# Shaping a nanobody against a Chloropicon LYR protein

The target is a Complex 1 LYR protein domain-containing protein from Chloropicon, and the sequence used here may represent just one domain of it.

Target sequence: MASSTQVGHLFRQYMRAAQKFPDVNVREFLKRRGREEFRKHANETDGTKLKKIITEGEKSIAMIERTSLVYGIYAPKHPSVLMK

The binder is a 126-residue nanobody (VHH), numbered sequentially along its chain rather than by an antibody scheme.

Starting design: QVQLVESGGGLVQAGGSLRLSCAASGNLFDFNRMGWYRQTPGSQRELVATIVYMGGEIAGNTNYVDSVKGRFTISGDNAKNTVYLQMSSLKPEDTAVYYCNLFQVDAARYVAYDYWGQGTQVTVSS

Co-folded model of the target and the binder:
């Protein structure tokens, strides 16, 4: 069952995934959004809402990890204002 | 697989405005970086502006090369896989071929795609 302990663990997993993103602008955006979402749900006690938070968080982590992996392998060497 | 259709280029007097658009035919993916680059003969292609979408929303700030800040604005309609470059206060130095770029990551399939348009000429007369 969903719990606040699971949400805390999920948040730490999310932040680890976000920190690995190669593009600095996207990485900092992901970290800001993660902190905001965690704060928004910090006092949530409703089991149905907690389950949704966990499920959506797991989807986000997976997407970030896969994108980060592929980006690092296939990203073209295009100059970017943010990447310099 | 994806084709980028650019439009909006042309001849304009210094101080004038143009709006470039770039429509991508194809699927949206988990990560989409769209951008405009420009090139003059004998030079390397220069980044002008970029915008990133993740999960259907803008991920981070839009970004510009210093020489266009305050004059150019990049925006997009991710639902239509389209990006725009509003160019204002144009200078002769902005004369170039402008290329649209789309870099995508399909996280489900572990692949990336990098697409370029054929370019649209922008000429700014003094």
């Amino acid at each position: 069952m969903a719990s606040s302990t699971q949400v805390g663990h999920l948040f730490r997993q999310y932040m680890r995934a976000a920190q690995k993103f190669p593009d600095v602008n996207v990485r900092e955006f992901l970290k800001r959004r993660g902190r905001e979402e965690f704060r928004k749900h910090a006092n949530e006690t409703d089991g149905t809402k907690l389950k949704k938070i966990i499920t959506e968080g797991e989807k986000s982590i997976a997407m970030i990890e896969r994108t980060s992996l592929v980006y690092g392998i296939y990203a073209p060497k295009h100059p970017s204002v943010l990447m310099k | 697989q994806v084709q980028l259709v650019e439009s909006g280029g042309g001849l304009v007097q210094a101080g004038g405005s143009l709006r470039l658009s770039c429509a991508a035919s194809g699927n949206l993916f988990d990560f989409n970086r769209m951008g405009w680059y420009r090139q003059t003969p004998g030079s390397q292609r220069e980044l002008v502006a970029t915008i990133v979408y993740m999960g259907g929303e803008i991920a981070g700030n839009t970004n510009y090369v210093d020489s266009v800040k305050g004059r150019f604005t990049i925006s997009g309609d991710n639902a239509k896989n389209t990006v725009y470059l509003q160019m204002s206060s144009l200078k002769p130095e902005d004369t170039a071929v402008y290329y649209c770029n789309l870099f995508q990551v399909d996280a489900a399939r572990y692949v990336a795609y990098d697409y370029w348009g054929q370019g649209t000429q922008v000429t700014v007369s003094s």

The site on the target is mostly helical. One stretch supplies Val26, Phe29, Leu30 and Arg33, while another runs from Ser60 through Met63, Arg66 and Val70 to Tyr71 and Tyr74. Loop residues, including Phe21, Ala75 and Pro76, complete it.

All structures and binding outcomes here are computed predictions, not measurements. Each trial mutates the working design, meaning the best so far, and is compared with it.

## 1. G55F and I58V

Both mutations lie in the binder's CDR2. Gly55 has no steady contact with the target, and Ile58 only grazes target Phe29.

The variant ranks better and becomes the working design. Phe55 packs against target Leu30, Arg33, Ser60, Met63 and Ile64, while Val58 remains marginal. Binder Glu57 gives up its salt bridge to target Arg33. The ring probably fills a largely nonpolar space that glycine leaves empty, although the two mutations are not tested separately.

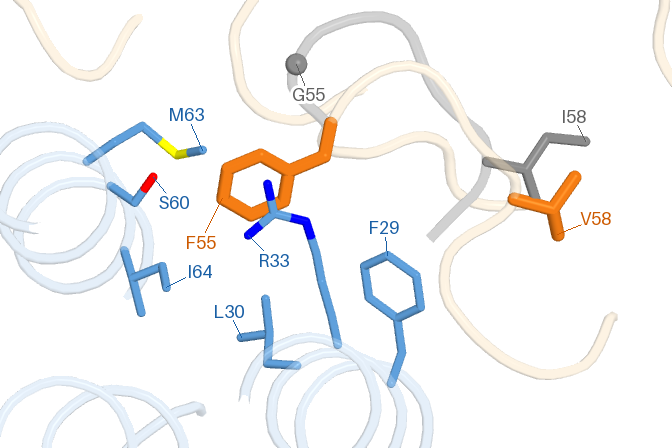
G55F and I58V near target Phe29, Leu30, Arg33, Ser60, Met63 and Ile64, with old side chains gray, new ones orange and target residues blue. Dashes in these pictures mark polar contacts in a single prediction; the text counts only contacts that most of the models share.

## 2. D30Y and F55I

In the binder's CDR1, Asp30 rests against target Met63. Phe55 bridges the two helical stretches, from target Leu30 and Arg33 to Met63 and Ile64.

This pair ranks far worse. Tyr30 still meets target Met63, but Ile55 finds no steady contact and the pose shifts. The salt bridge from binder Glu57 returns, evidently without making up the loss. A plausible reading is that isoleucine, though hydrophobic, is too short and branched to stand in for the ring.

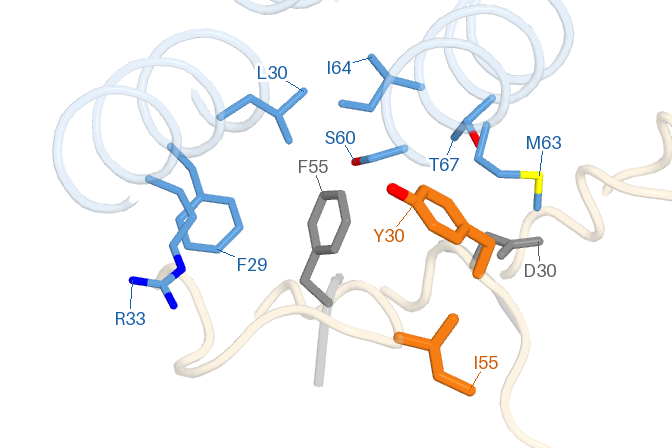
F55I and D30Y, shown with target Leu30, Arg33, Ser60, Met63, Ile64 and Thr67.

## 3. F31H and R33E

Two CDR1 residues change. Binder Phe31 sits against target Phe21, Val26, Thr67 and Tyr71, and binder Arg33 hydrogen-bonds to that same tyrosine.

The result ranks far worse, and no binding pose can be predicted with confidence, so there are no new contacts to interpret. Histidine is smaller and more polar than phenylalanine, while glutamate shortens the side chain at 33 and reverses its charge. Either could undermine the hold around target Tyr71.

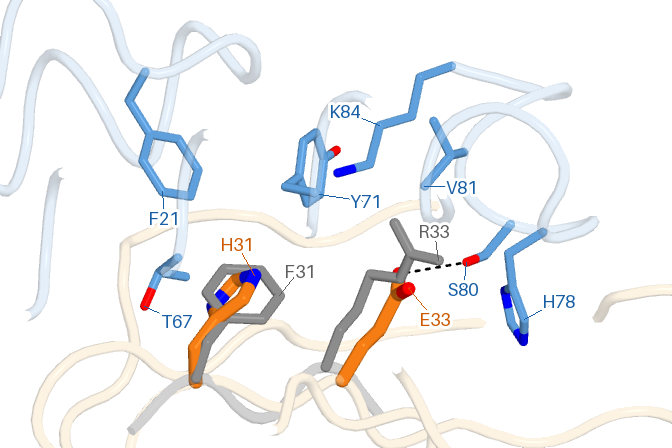
F31H and R33E, with target residues including Phe21, Thr67, Tyr71 and His78.

## 4. A59V and Y110F

Binder Ala59, in CDR2, touches target Phe29. Tyr110, in CDR3, lies along target Arg66, Leu69 and Val70 and forms a hydrogen bond with the arginine.

Conservative as they look, these mutations rank far worse. Both new side chains keep their packing partners, and the visible difference is the hydrogen bond that Phe110 cannot make. That loss need not be the cause, because valine also adds bulk beside target Phe29. This trial cannot separate the two effects.

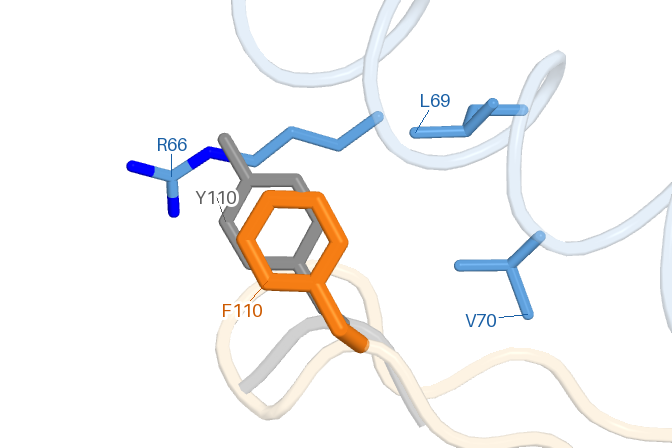
Y110F beside target Arg66, Leu69 and Val70.

## 5. F55L and V105D

Leucine replaces binder Phe55 in the space bordered by target Leu30, Met63 and Ile64. Aspartate replaces Val105, a CDR3 residue that contacts target Thr67 and Val70.

The variant ranks far worse than the working design. Leu55 retains target Arg33, Ser60 and Met63 but misses Leu30 and Ile64. Asp105 trades its packing for a salt bridge to target Arg66. The pose shifts, and binder Arg33 and Phe103 both lose target Tyr71. The new charge pair apparently cannot repay the lost nonpolar contact.

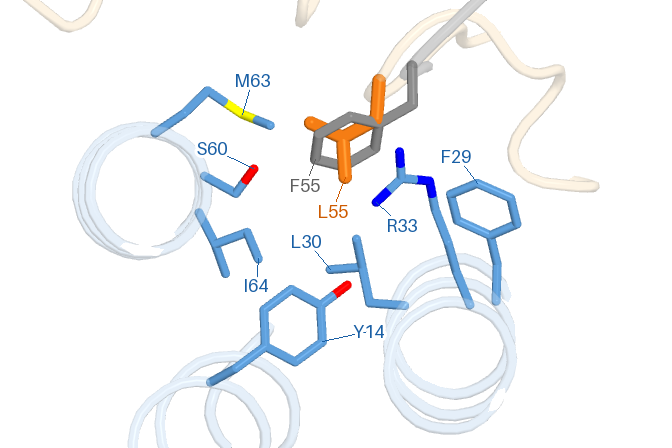
F55L among target Phe29, Leu30, Arg33, Ser60, Met63 and Ile64.

## 6. D30Y and V111L

Tyrosine again replaces binder Asp30, next to target Met63. Its partner mutation this time is at CDR3 Val111, which just brushes target Val70.

The ranking is about the same, and the working design is kept. Tyr30 contacts target Met63, Leu111 stays peripheral, and binder Met54 exchanges target Met63 for Ile64. Since D30Y is tolerated here, F55I becomes the likelier source of the drop in trial 2.

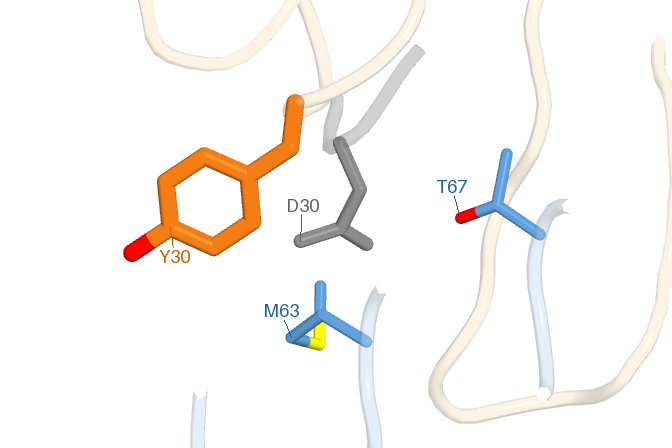
D30Y next to target Met63 and Thr67.

## 7. F31G and A59G

Two binder side chains are removed: that of Phe31, which contacts target Phe21, Val26, Thr67 and Tyr71, and that of Ala59, which contacts target Phe29.

With both gone, the design ranks far worse. Neither glycine holds a steady contact, and the pose shifts. Binder Phe55 now reaches target Phe21 and Val26, and binder Met54 leaves target Leu30 and Met63 for Tyr71. CDR2 seems to slide into the vacated space, suggesting that Phe31 helps position the whole binder. The added flexibility of glycine may contribute too.

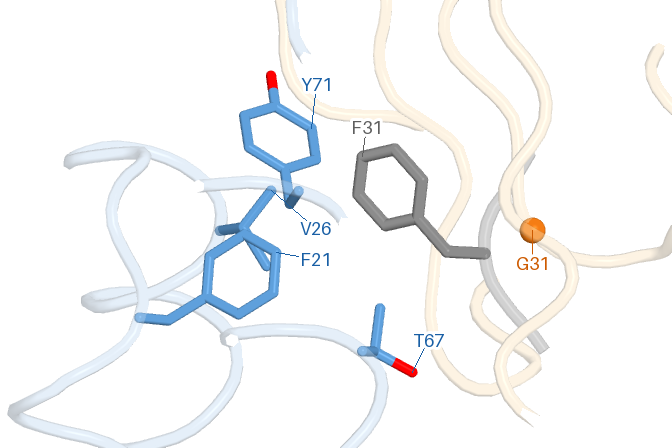
F31G, shown with target Phe21, Val26, Thr67 and Tyr71.

## 8. D30E and F55K

Binder Asp30, beside target Met63, grows by one methylene group. Phe55, which touches target Leu30, Arg33, Ser60, Met63 and Ile64, becomes lysine.

The combination ranks far worse. Glu30 keeps the methionine contact, whereas Lys55 has no lasting partner. Binder Glu57 pairs with target Arg33 again, but binder Ala59 loses target Phe29. Lysine is the more likely cause, since a positive charge is poorly suited to a hydrophobic patch bordered by an arginine.

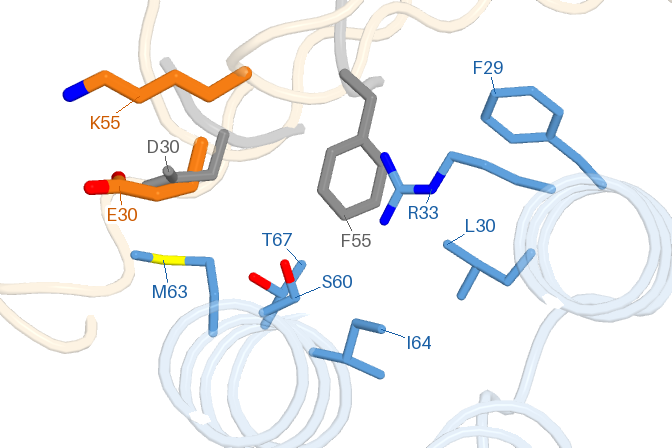
F55K and D30E, with target Leu30, Arg33, Ser60, Met63, Ile64 and Thr67.

## 9. A59I

This single mutation enlarges binder Ala59, whose methyl group meets target Phe29.

Isoleucine ranks far worse. It reaches target Val26 as well as Phe29, but the pose shifts, and distant CDR3 loses both the Ala107 contact with target Met63 and the Tyr110 hydrogen bond to target Arg66. The larger side chain probably wedges the binder out of place. Crowding may therefore also explain the result with valine in trial 4.

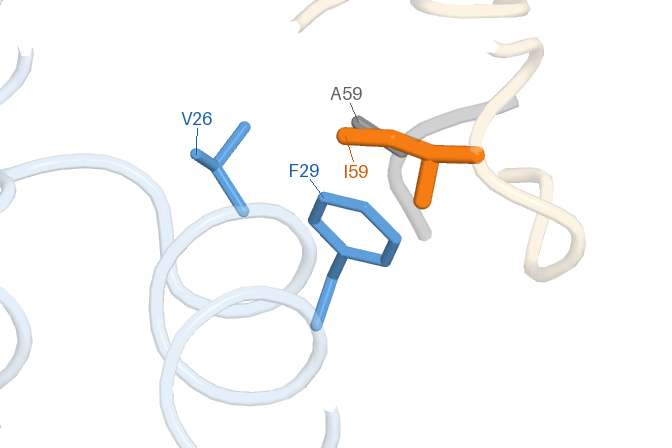
A59I against target Val26 and Phe29.

## 10. M34V and F103W

Binder Met34, in CDR1, makes no steady contact with the target. Phe103, in CDR3, lies against target Tyr71, Tyr74 and Ala75.

This variant ranks better, so both mutations are carried forward. Trp103 keeps those partners and extends to target Pro76, while Val34 stays out of the interface. Binder Met54 gains target Ile64, though binder Ala107 and Ala112 lose target Met63 and Tyr74, respectively. The broader indole ring plausibly covers this aromatic patch more fully, but an indirect effect of Val34 cannot be excluded.

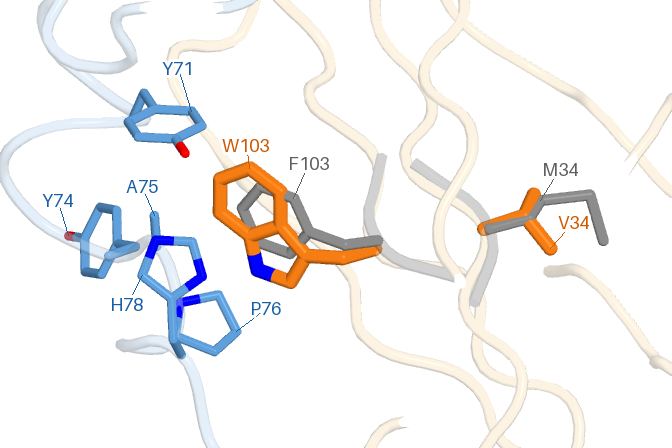
F103W and M34V, shown with target Tyr71, Tyr74, Ala75, Pro76 and His78.

## 11. N32K

Binder Asn32 lies in CDR1 between two interface residues, but has no regular contact with the target itself.

Lysine ranks better and joins the working design. It has no steady target contact either, and the only gain is that binder Ala107 meets target Met63 again. The contacts do not really explain this improvement.

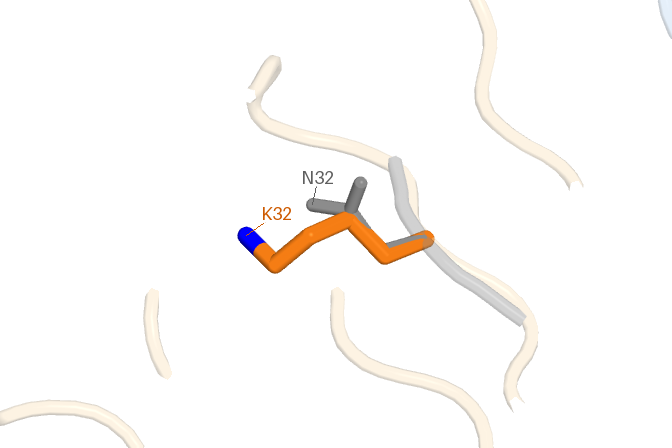
N32K, with no target residue close enough to be drawn.

## 12. R33Y and A59Y

Tyrosines replace binder Arg33, which hydrogen-bonds to target Tyr71, and binder Ala59, which touches target Phe29.

The double mutant ranks far worse. Tyr33 hydrogen-bonds to target Asp23 and Asn25 and packs against Asp23 and Tyr71. Tyr59 keeps target Phe29 and bonds to the backbone of Asn25. However, the pose shifts, and binder framework residue Tyr37 loses target Pro79. As in trial 9, bulk at 59 may displace the binder, though losing the arginine could also matter. New hydrogen bonds do not guarantee a better fit.

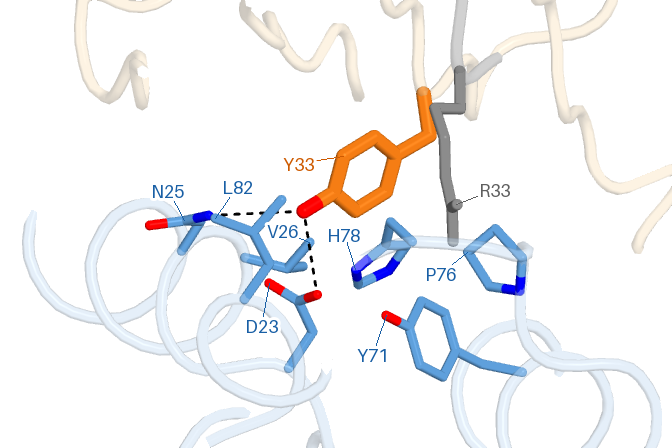
R33Y among target Asp23, Asn25, Val26, Tyr71 and Pro76.

## 13. E57W

Binder Glu57, in CDR2, rests against target Phe29 in the working design. Here it becomes tryptophan.

The change ranks far worse. Trp57 contacts target Phe29 and Arg33, but binder Met54 loses target Met63 and Thr67, and binder Tyr37 loses target Pro79. The large ring seems to gain surface for itself while disturbing the packing of the rest of its loop.

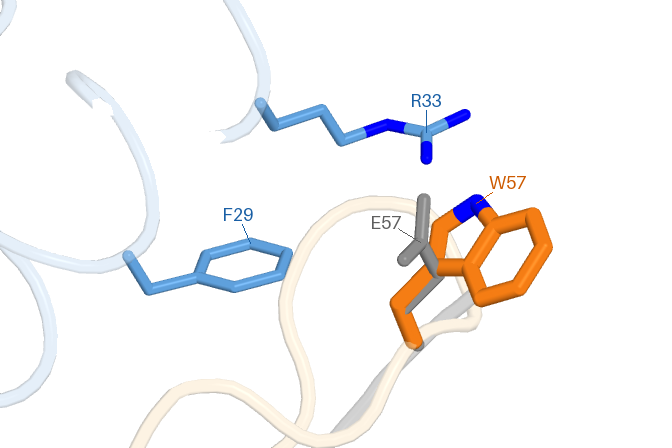
E57W beside target Phe29 and Arg33.

## 14. Y110M

Methionine replaces binder Tyr110, which covers target Arg66, Leu69 and Val70 and hydrogen-bonds to the arginine.

The two versions rank about equally, and tyrosine stays. Met110 preserves the packing. The side-chain hydrogen bond disappears, but the backbones of binder Ala107 and Ala108 now bond to target Arg66, perhaps compensating. Neither the ring nor its hydroxyl appears essential, which points further toward A59V as the problem in trial 4.

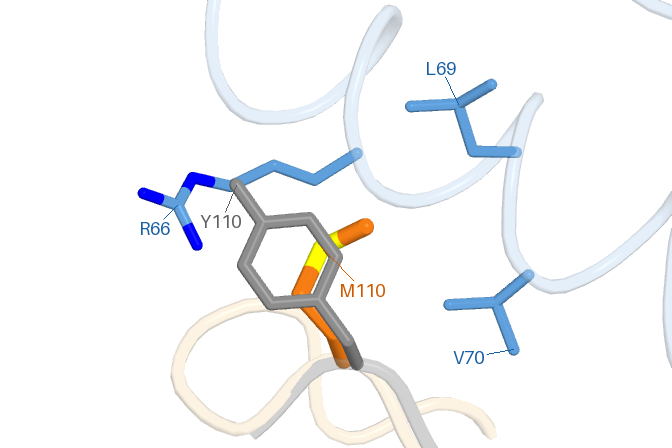
Y110M along target Arg66, Leu69 and Val70.

## 15. F55L and W103F

Two binder aromatics shrink. Phe55 contacts target Leu30, Arg33, Ser60, Met63 and Ile64, while Trp103 spans target Tyr71, Tyr74, Ala75 and Pro76.

Together, the smaller residues rank far worse. Leu55 holds only target Arg33 and Met63, and Phe103 falls short of target Pro76. The salt bridge between binder Glu57 and target Arg33 reappears without rescuing the design. Reduced coverage of both patches is the likely reason, though the share of each is unknown.

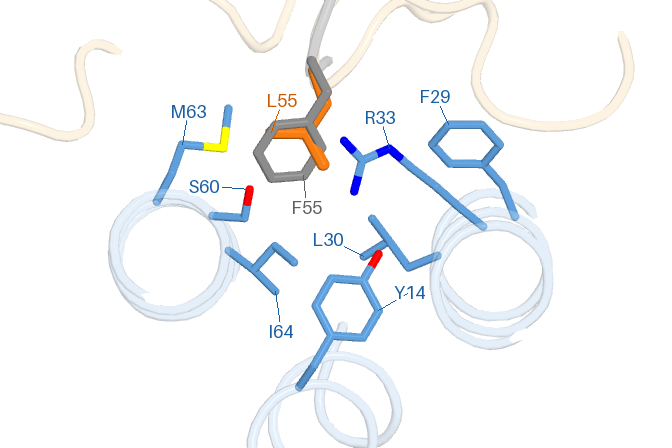
F55L, shown with target Leu30, Arg33, Ser60, Met63 and Ile64.

## 16. E57S

Binder Glu57, lying against target Phe29, is shortened to an uncharged serine.

The ranking is essentially unchanged, so glutamate is retained. Ser57 still touches target Phe29, although binder Tyr37 loses target Pro79. Taken with trial 13, this suggests that the position needs no negative charge but has little room for a bulky ring.

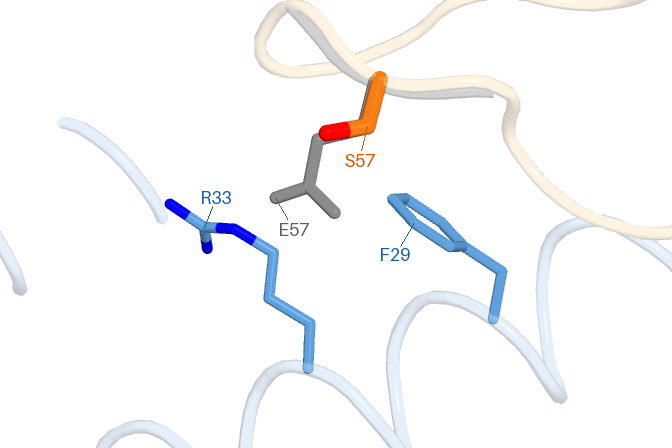
E57S near target Phe29 and Arg33.

## The resulting design

The best design overall is the one from trial 11, carrying N32K, M34V, G55F, I58V and F103W. It ranks far better than the start, and its interface is predicted with confidence.

Final design: QVQLVESGGGLVQAGGSLRLSCAASGNLFDFKRVGWYRQTPGSQRELVATIVYMFGEVAGNTNYVDSVKGRFTISGDNAKNTVYLQMSSLKPEDTAVYYCNLWQVDAARYVAYDYWGQGTQVTVSS

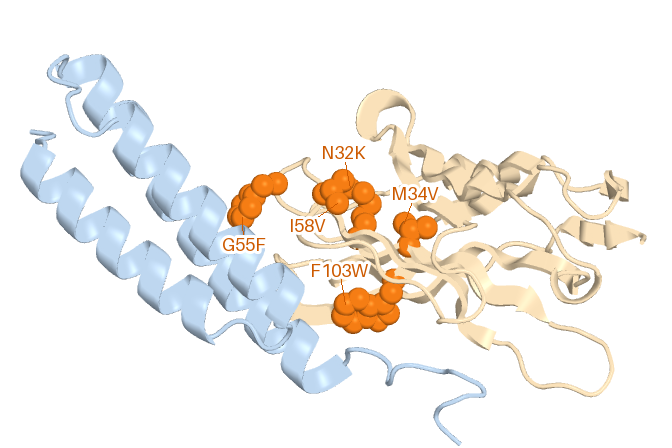
The whole final complex, with the target pale blue, the binder pale orange and side chains that differ from the start as orange spheres.

## What this target wants from a binder

The predictions favor aromatic side chains at three binder positions. Phe55 fills the space around target Leu30, Met63 and Ile64, Phe31 sits among target Phe21, Val26, Thr67 and Tyr71, and Trp103 covers the patch from target Tyr71 to Pro76. Every variant that shrinks one of these ranks far worse, although each also carries a second mutation.

Around them, the favored design keeps binder Met54 on the helical surface, binder Arg33 bonded to target Tyr71 and nonpolar Val105 against target Thr67 and Val70. Position 110 accepts tyrosine or methionine along target Leu69 and Val70. Binder positions 30 and 111 appear tolerant, and Lys32 is favored for reasons the contacts leave unclear.

Beside target Phe29, the predictions favor restraint, with alanine at binder position 59 and glutamate or serine at 57. They argue against adding bulk there, against placing charge at 55 or 105, and against gaining a salt bridge or hydrogen bond at the cost of the main hydrophobic packing.